# Refining a helical minibinder against CbiX

The target is the cobalamin biosynthesis protein CbiX from an unclassified Spirochaetota bacterium, possibly just one domain of it: MVIPGPDGCGDFLLYGGDMERGLLVVGHGSRSEDAVAVFRQIVEEVRSRGAFAYVEGAHMELAEPGIEETVKLLAEKNVNEIIIAPYFLYEGVHLKKDIPDIMAQLVSDYPDIEFRMAKPIGFEPVLADILLKRVSEITV

The starting design is a 76-residue minibinder: GLADMMTATFDLFRYMKKLEASGEYTIEQIVEIARREHAEIVADFRAEGPSPQEIADADEISEGFEEVLERRLAAQ

Here is the predicted structure of the unmutated complex.
């Protein structure tokens, strides 16, 4: 399968090979149903972009589905690679400290799957643009 | 960058599993190898001139990595 790469600003590259890749969007989790719904909406927006054939969201804690359950679902699709995208904006200091535990567990449970991880979002200048857009929406 | 460091950390856990399966190393030896390899991963990352935020994230992740190694030694 050949997937269009980035050639400007509209497309995302899903690289070469056998193209059996999953994308796992990981959030911290929350007991708030509204917060979980927002996270699911982000995951659906990512899925709708069509950059990956298999896109799933999971929570580190406090909400379903968790990482273990979701990776099992992706593994059942016969993917040979899972890319993990941490959706962490301003969570507490210990959240990133838990990442190596997740890595170690995934490697232990799925030795035949290649795992890669994007850096957490944290600070992105576009977030300031979003805030200012919301300010501009205040009318007269 | 930090994404490459995180991917290299996945690869390092995979390498540790291969060393364990070989039967040629004690857990102490595997942890020593892992510490040295991780230090090289961090050094390569730092040589790229990362931002202060990327450095802070890498430091936090490196703390977690060391904790995984310490738990493996303690589980002995």
């Amino acid at each position: 399968m050949v997937i269009p790469g980035p050639d400007g600003c509209g497309d995302f590259l899903l690289y070469g090979g056998d193209m059996e890749r999953g994308l796992l969007v990981v959030g911290h989790g929350s007991r708030s149903e509204d917060a979980v719904a927002v996270f699911r909406q982000i995951v659906e927006e990512v899925r709708s972009r069509g950059a990956f054939a298999y896109v799933e969201g999971a929570h580190m804690e406090l909400a379903e589905p968790g990482i273990e359950e979701t990776v099992k679902l992706l593994a059942e699709k016969n993917v040979n690679e899972i890319i993990i995208a941490p959706y962490f904006l301003y969570e507490g200091v210990h959240l990133k400290k838990d990442i190596p535990d997740i890595m170690a567990q995934l490697v232990s449970d799925y030795p035949d799957i290649e795992f890669r991880m994007a850096k957490p979002i944290g600070f992105e200048p576009v977030l300031a643009d979003i805030l200012l857009k919301r300010v501009s929406e205040i009318t007269v | 960058g930090l994404a490459d460091m995180m991917t290299a950390t996945f690869d390092l856990f995979r390498y540790m599993k291969k060393l364990e399966a070989s039967g040629e190393y004690t857990i102490e030896q595997i942890v020593e190898i892992a510490r040295r390899e991780h230090a090289e991963i961090v050094a390569d990352f730092r040589a790229e001139g990362p931002s202060p935020q990327e450095i802070a994230d890498a430091d936090e992740i490196s703390e977690g990595f060391e904790e995984v190694l310490e738990r493996r030694l303690a589980a002995q």

The binder lays its first and third helices against the target. Helix 1 covers a largely nonpolar patch around the target's Met103, Val107, Phe115 and Met117. Helix 3 runs past the target's Val93, Lys96, Lys97 and Asp101, and both helices meet at its Pro100. All structures and binding effects described here come from prediction rather than experiment.

## Helix 3 and its neighbors

Round 1 makes G64L, at a binder glycine that only grazes the target's Lys97 and Pro100. The result is a large predicted loss. No reliable bound arrangement emerges, perhaps because leucine needs more room than the helices leave.

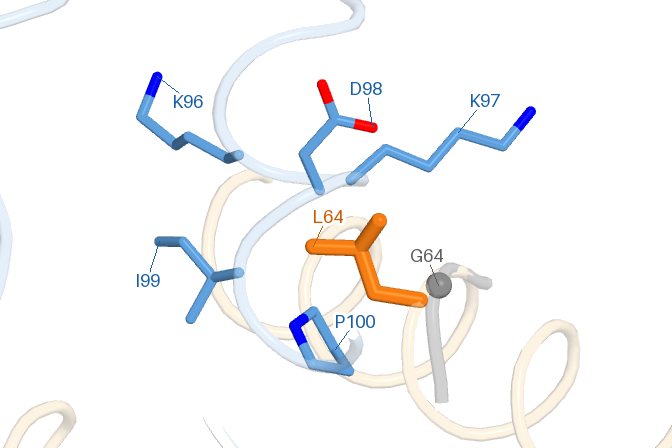
G64L on the earlier pose near target Lys97 and Pro100, with the old residue gray, the new one orange and the target blue. Only one of the repeated predictions is pictured each time, with dashes for its possible hydrogen bonds; a bond that most other predictions lack is treated as absent in the text.

Round 2 tries the smaller G64S against the same two target residues. This too is expected to reduce affinity sharply, and the binder's placement is again uncertain. Even serine may be too big here.

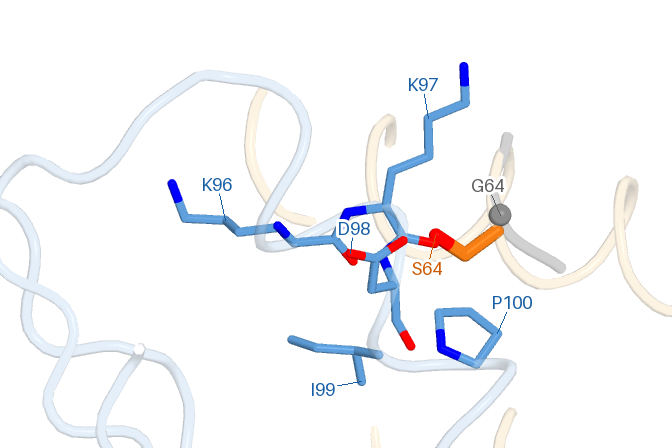
G64S on the earlier pose, near target Lys97 and Pro100.

In round 3, E60D shortens a glutamate that rests on the target's Val93, Lys96 and Lys97 and hydrogen-bonds to the backbone of His94 and Lys96. Predicted binding hardly moves, and Glu60 stays. Aspartate keeps only the packing on Val93 and Lys96, so the hydrogen bonds seem to be worth little.

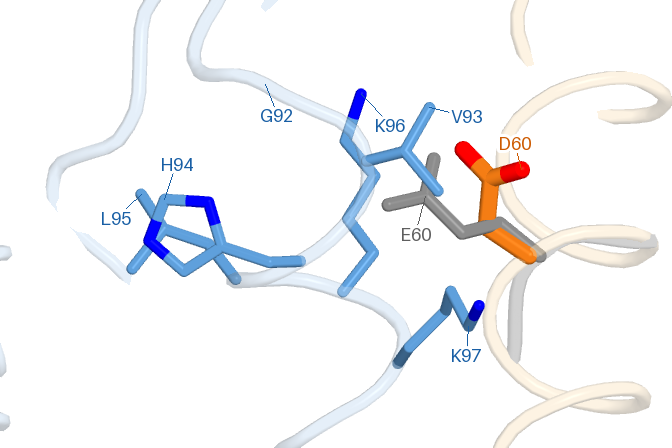
E60D beside target Val93, His94, Lys96 and Lys97.

Round 4 combines F10V, K17T and F65E. Binder Phe10 sits among the target's Ile84, Met103, Leu106, Val107, Phe115, Arg116 and Met117, while Lys17 touches Ser108 and Phe65 touches Pro100. The predicted effect is strongly negative, with no dependable model of the complex. Losing two aromatic rings is a plausible cause, but the three substitutions cannot be separated.

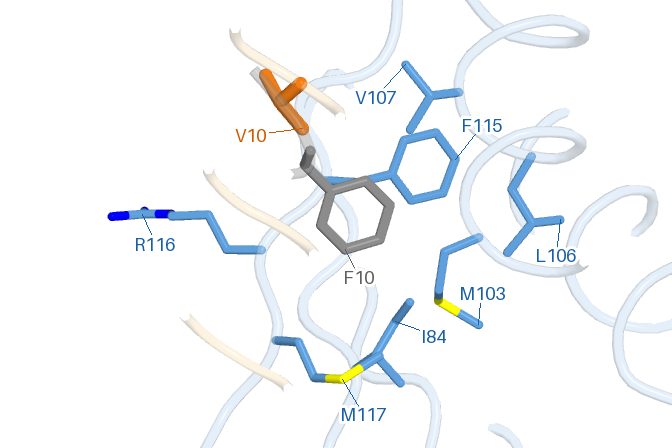
F10V among target Met103, Val107, Phe115 and Met117.

Round 5 replaces Glu60, with its packing and backbone hydrogen bonds, through E60L. It is predicted to improve binding and becomes the best design so far. Leucine gives up the hydrogen bonds but still lies on target Val93, Lys96 and Lys97, although binder Ile61 loses touch with Lys96. Lysine has a long hydrocarbon stem, and two such stems beside a valine probably suit a nonpolar partner.

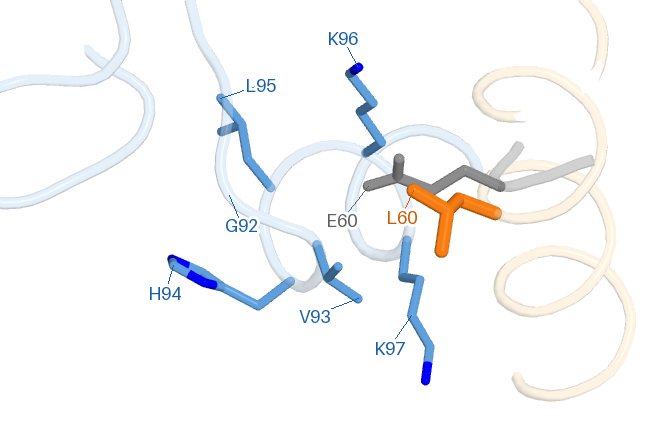
E60L beside target Val93, Lys96 and Lys97.

## Around the rim

Round 6 brings L2A, trimming a leucine that leans on the target's Lys119. A large predicted loss follows. Alanine makes no lasting contact, suggesting that leucine's reach helps anchor this end of helix 1.

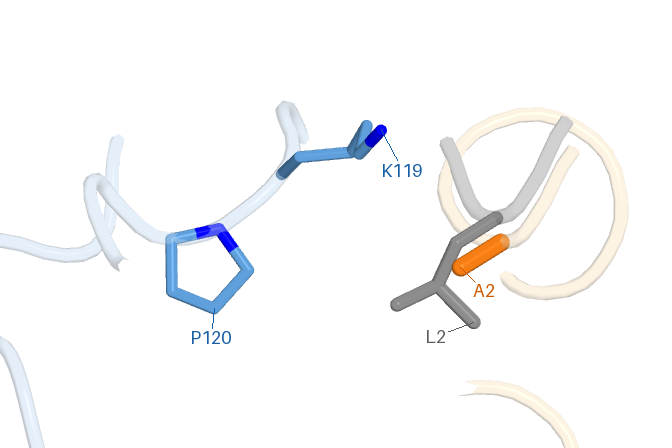
L2A near target Lys119 and Pro120.

Round 7 tests Q53E, where glutamine just brushes the target's Lys96. The predicted effect is neutral, and the substitution is set aside. Glutamate hydrogen-bonds to the backbone of target Phe123 while binder Met6 loses contact with Ile99, possibly an even trade.

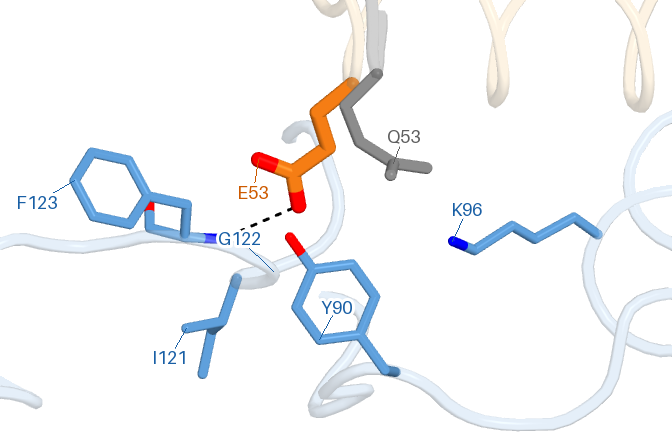
Q53E near target Lys96 and Phe123.

In round 8, V68A shrinks a valine seated on the target's Pro100 and Asp101. This is expected to reduce affinity, so Val68 remains. Alanine scarcely reaches Asp101 and no longer covers the proline, which likely accounts for the loss.

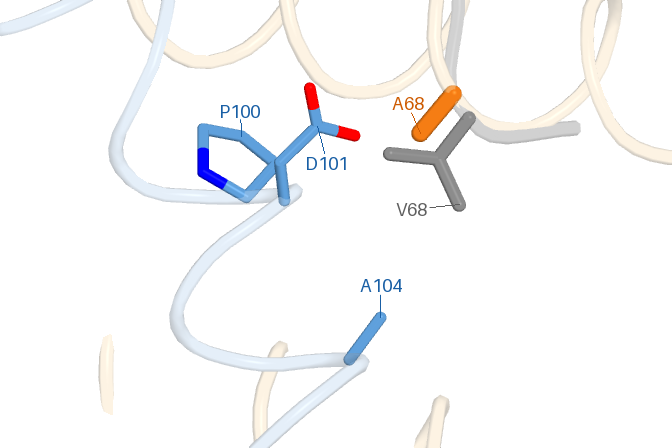
V68A beside target Pro100 and Asp101.

Round 9 makes K17I, Q29E and Q53E together. Lys17 touches the target's Ser108, Gln29 on helix 2 has no steady target partner, and Gln53 skims Lys96. The outcome is a predicted gain, and all three carry forward. Ile17 adds target Val107 to its contacts, Glu29 stays clear of the target, and Glu53 again bonds to the Phe123 backbone. Binder Met6 trades Ile99 for Lys119, and Phe10 loses Ile84 and Leu106. Since Q53E alone made little difference, Ile17's nonpolar contact is an appealing explanation, though no variant isolates it.

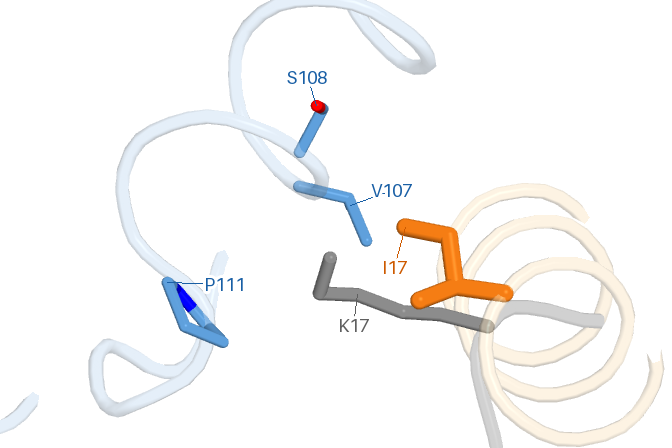
K17I beside target Val107 and Ser108.

## The central patch and its flanks

Round 10 joins F13I, D57E and L60A. Phe13 covers the target's Pro100, Met103 and Ala104, Asp57 forms a salt bridge with Lys96, and Leu60 lies on Val93, Lys96 and Lys97. The set is predicted to impair binding severely. The binder shifts: Ile13 misses Met103, Ala60 misses Lys96, and Leu2 and Met6 also shed contacts, though Glu57 keeps the salt bridge. Reduced nonpolar bulk may be responsible.

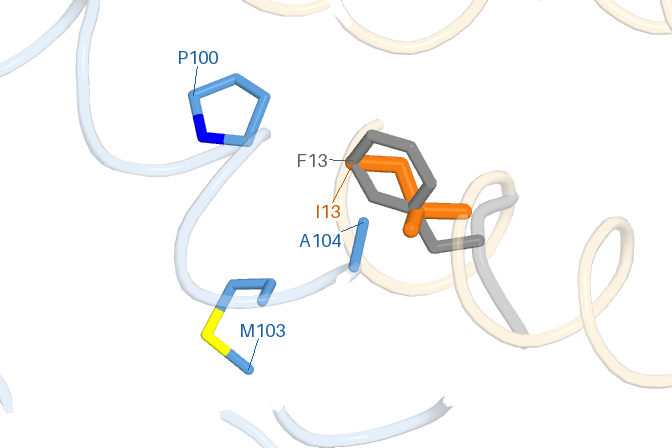
F13I near target Pro100, Met103 and Ala104, with the old binder laid onto the new pose.

Round 11 introduces T9M at a threonine touching only the target's Met103. The predicted effect is positive, making this the best design so far. Methionine spans both Met103 and Pro100, and binder Ile61 regains Lys96. The longer, flexible side chain probably fills nonpolar space that threonine left open.

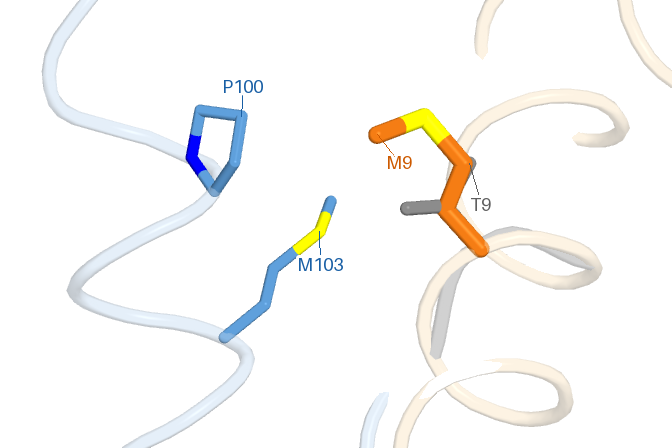
T9M beside target Pro100 and Met103.

Round 12 takes F10V alone, replacing the ring that contacts the target's Met103, Val107, Phe115, Arg116 and Met117. Predicted affinity falls steeply. Valine reaches only Met103, and binder Met9 loses that residue. The ring appears to be a main anchor, and its removal may have been enough to explain round 4.

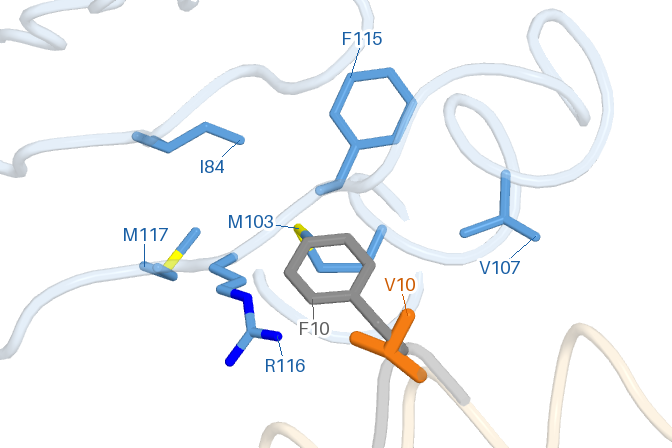
F10V among target Met103, Val107, Phe115 and Met117.

Round 13 makes M6R, F10Y and F65L. Met6 rests on the target's Met103 and Met117, Phe10 fills the patch beside it, and Phe65 meets Pro100. The predicted loss is large, and the binder finds no convincing position. A charge and a hydroxyl may be costly on so nonpolar a surface, but the smaller Leu65 could also contribute.

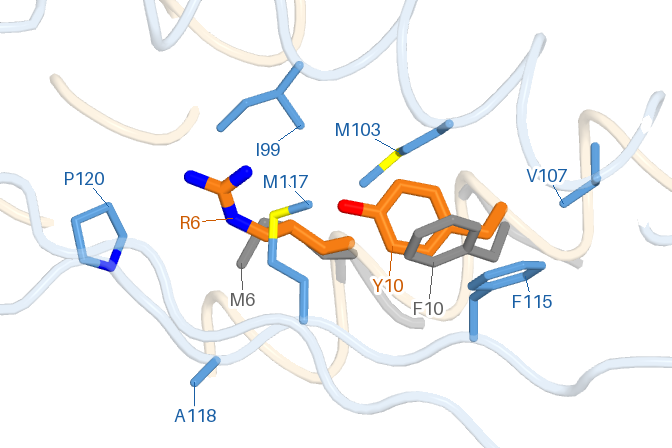
F10Y and M6R on the earlier pose, near target Met103, Phe115 and Met117.

Round 14 groups F13I, R14Y and G64S. Phe13 lies over the target's Pro100, Met103 and Ala104, Arg14 touches Val107 and hydrogen-bonds to the Ile113 backbone, and Gly64 grazes Lys97 and Pro100. Together they are expected to reduce affinity greatly, and the modelled complex is unreliable. G64S was already damaging alone, so this says little about the other two.

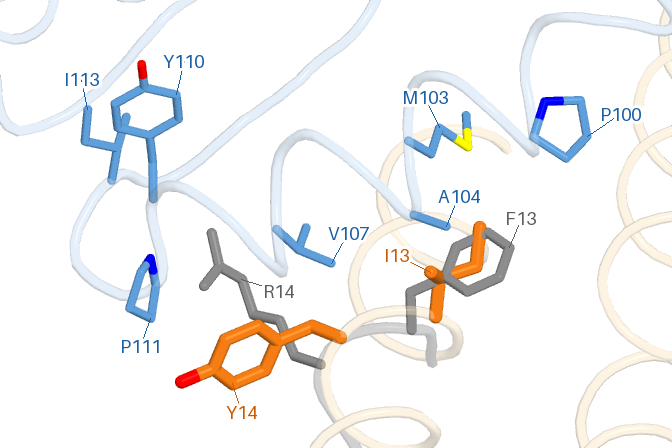
R14Y and F13I on the earlier pose, near target Met103, Val107 and Ile113.

## Along helix 3 toward Asp101

Round 15 combines L60E, G64A and V68Y. Leu60 contacts the target's Val93, Lys96 and Lys97, Gly64 lightly meets Lys97 and Pro100, and Val68 sits on Pro100 and Asp101. The predicted effect is heavily negative. Glu60 forms a salt bridge with Lys96, Ala64 presses on Lys97 and Pro100, and Tyr68 moves to Ala104. On helix 1, Leu2 and Met9 lose their target contacts as Ala3 gains some. Added bulk may be displacing the binder, though undoing E60L could matter too.

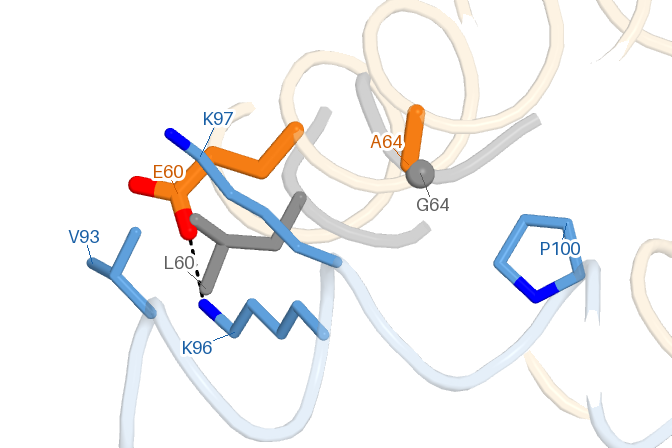
L60E and G64A beside target Val93, Lys96, Lys97 and Pro100.

Round 16 applies G64V alone to the glycine by target Lys97 and Pro100. It is predicted to impair binding badly. Valine packs against both, yet binder Leu2 and Met9 lose their contacts, as in round 15. A side chain here seems to act as a wedge, gaining local contact at the expense of the wider fit.

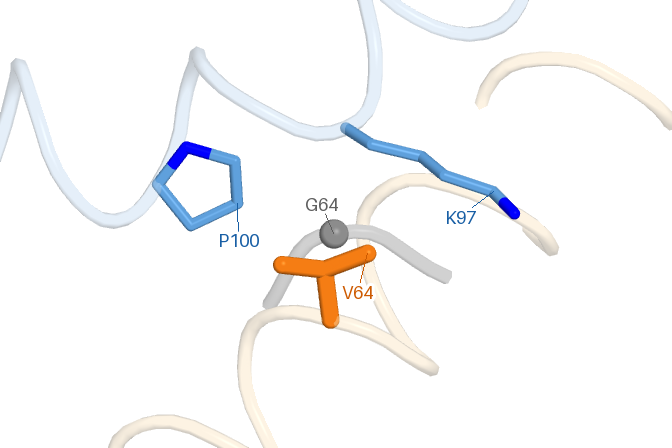
G64V beside target Lys97 and Pro100.

Round 17 makes R71K, at an arginine that forms a salt bridge with the target's Asp101. Predicted affinity is essentially unchanged, and Arg71 is kept. Lysine makes only glancing contact with Asp101, so the bridge probably contributes little.

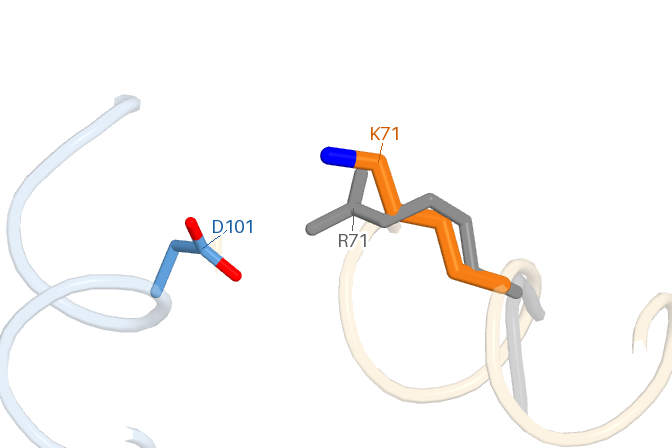
R71K beside target Asp101.

## The interface as a whole

The best design overall comes from round 11 and carries T9M, K17I, Q29E, Q53E and E60L. It shows a large predicted gain over the start, with a confidently modelled interface: GLADMMTAMFDLFRYMIKLEASGEYTIEEIVEIARREHAEIVADFRAEGPSPEEIADADLISEGFEEVLERRLAAQ

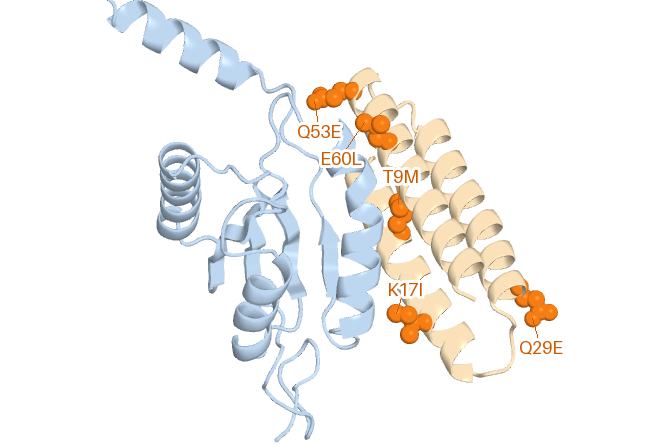
The final complex, with the target pale blue, the binder pale orange and side chains that differ from the start as orange spheres.

The predictions favor broad nonpolar coverage from helix 1: phenylalanine at binder position 10 against the target's Met103, Val107, Phe115 and Met117, methionine at 9 across Pro100 and Met103, and leucine at 2 on Lys119. Met6, Phe13 and Ile17 extend that surface, although they were changed only in combinations.

On helix 3, the predictions favor leucine at 60 against the target's Val93 and lysine stems, valine over alanine at 68, and glycine at 64, where the target's Pro100 passes close by. The polar contacts tested at 53, 60 and 71 appear to count for less. The changes to avoid are shrinking the nonpolar anchors and adding a side chain at 64.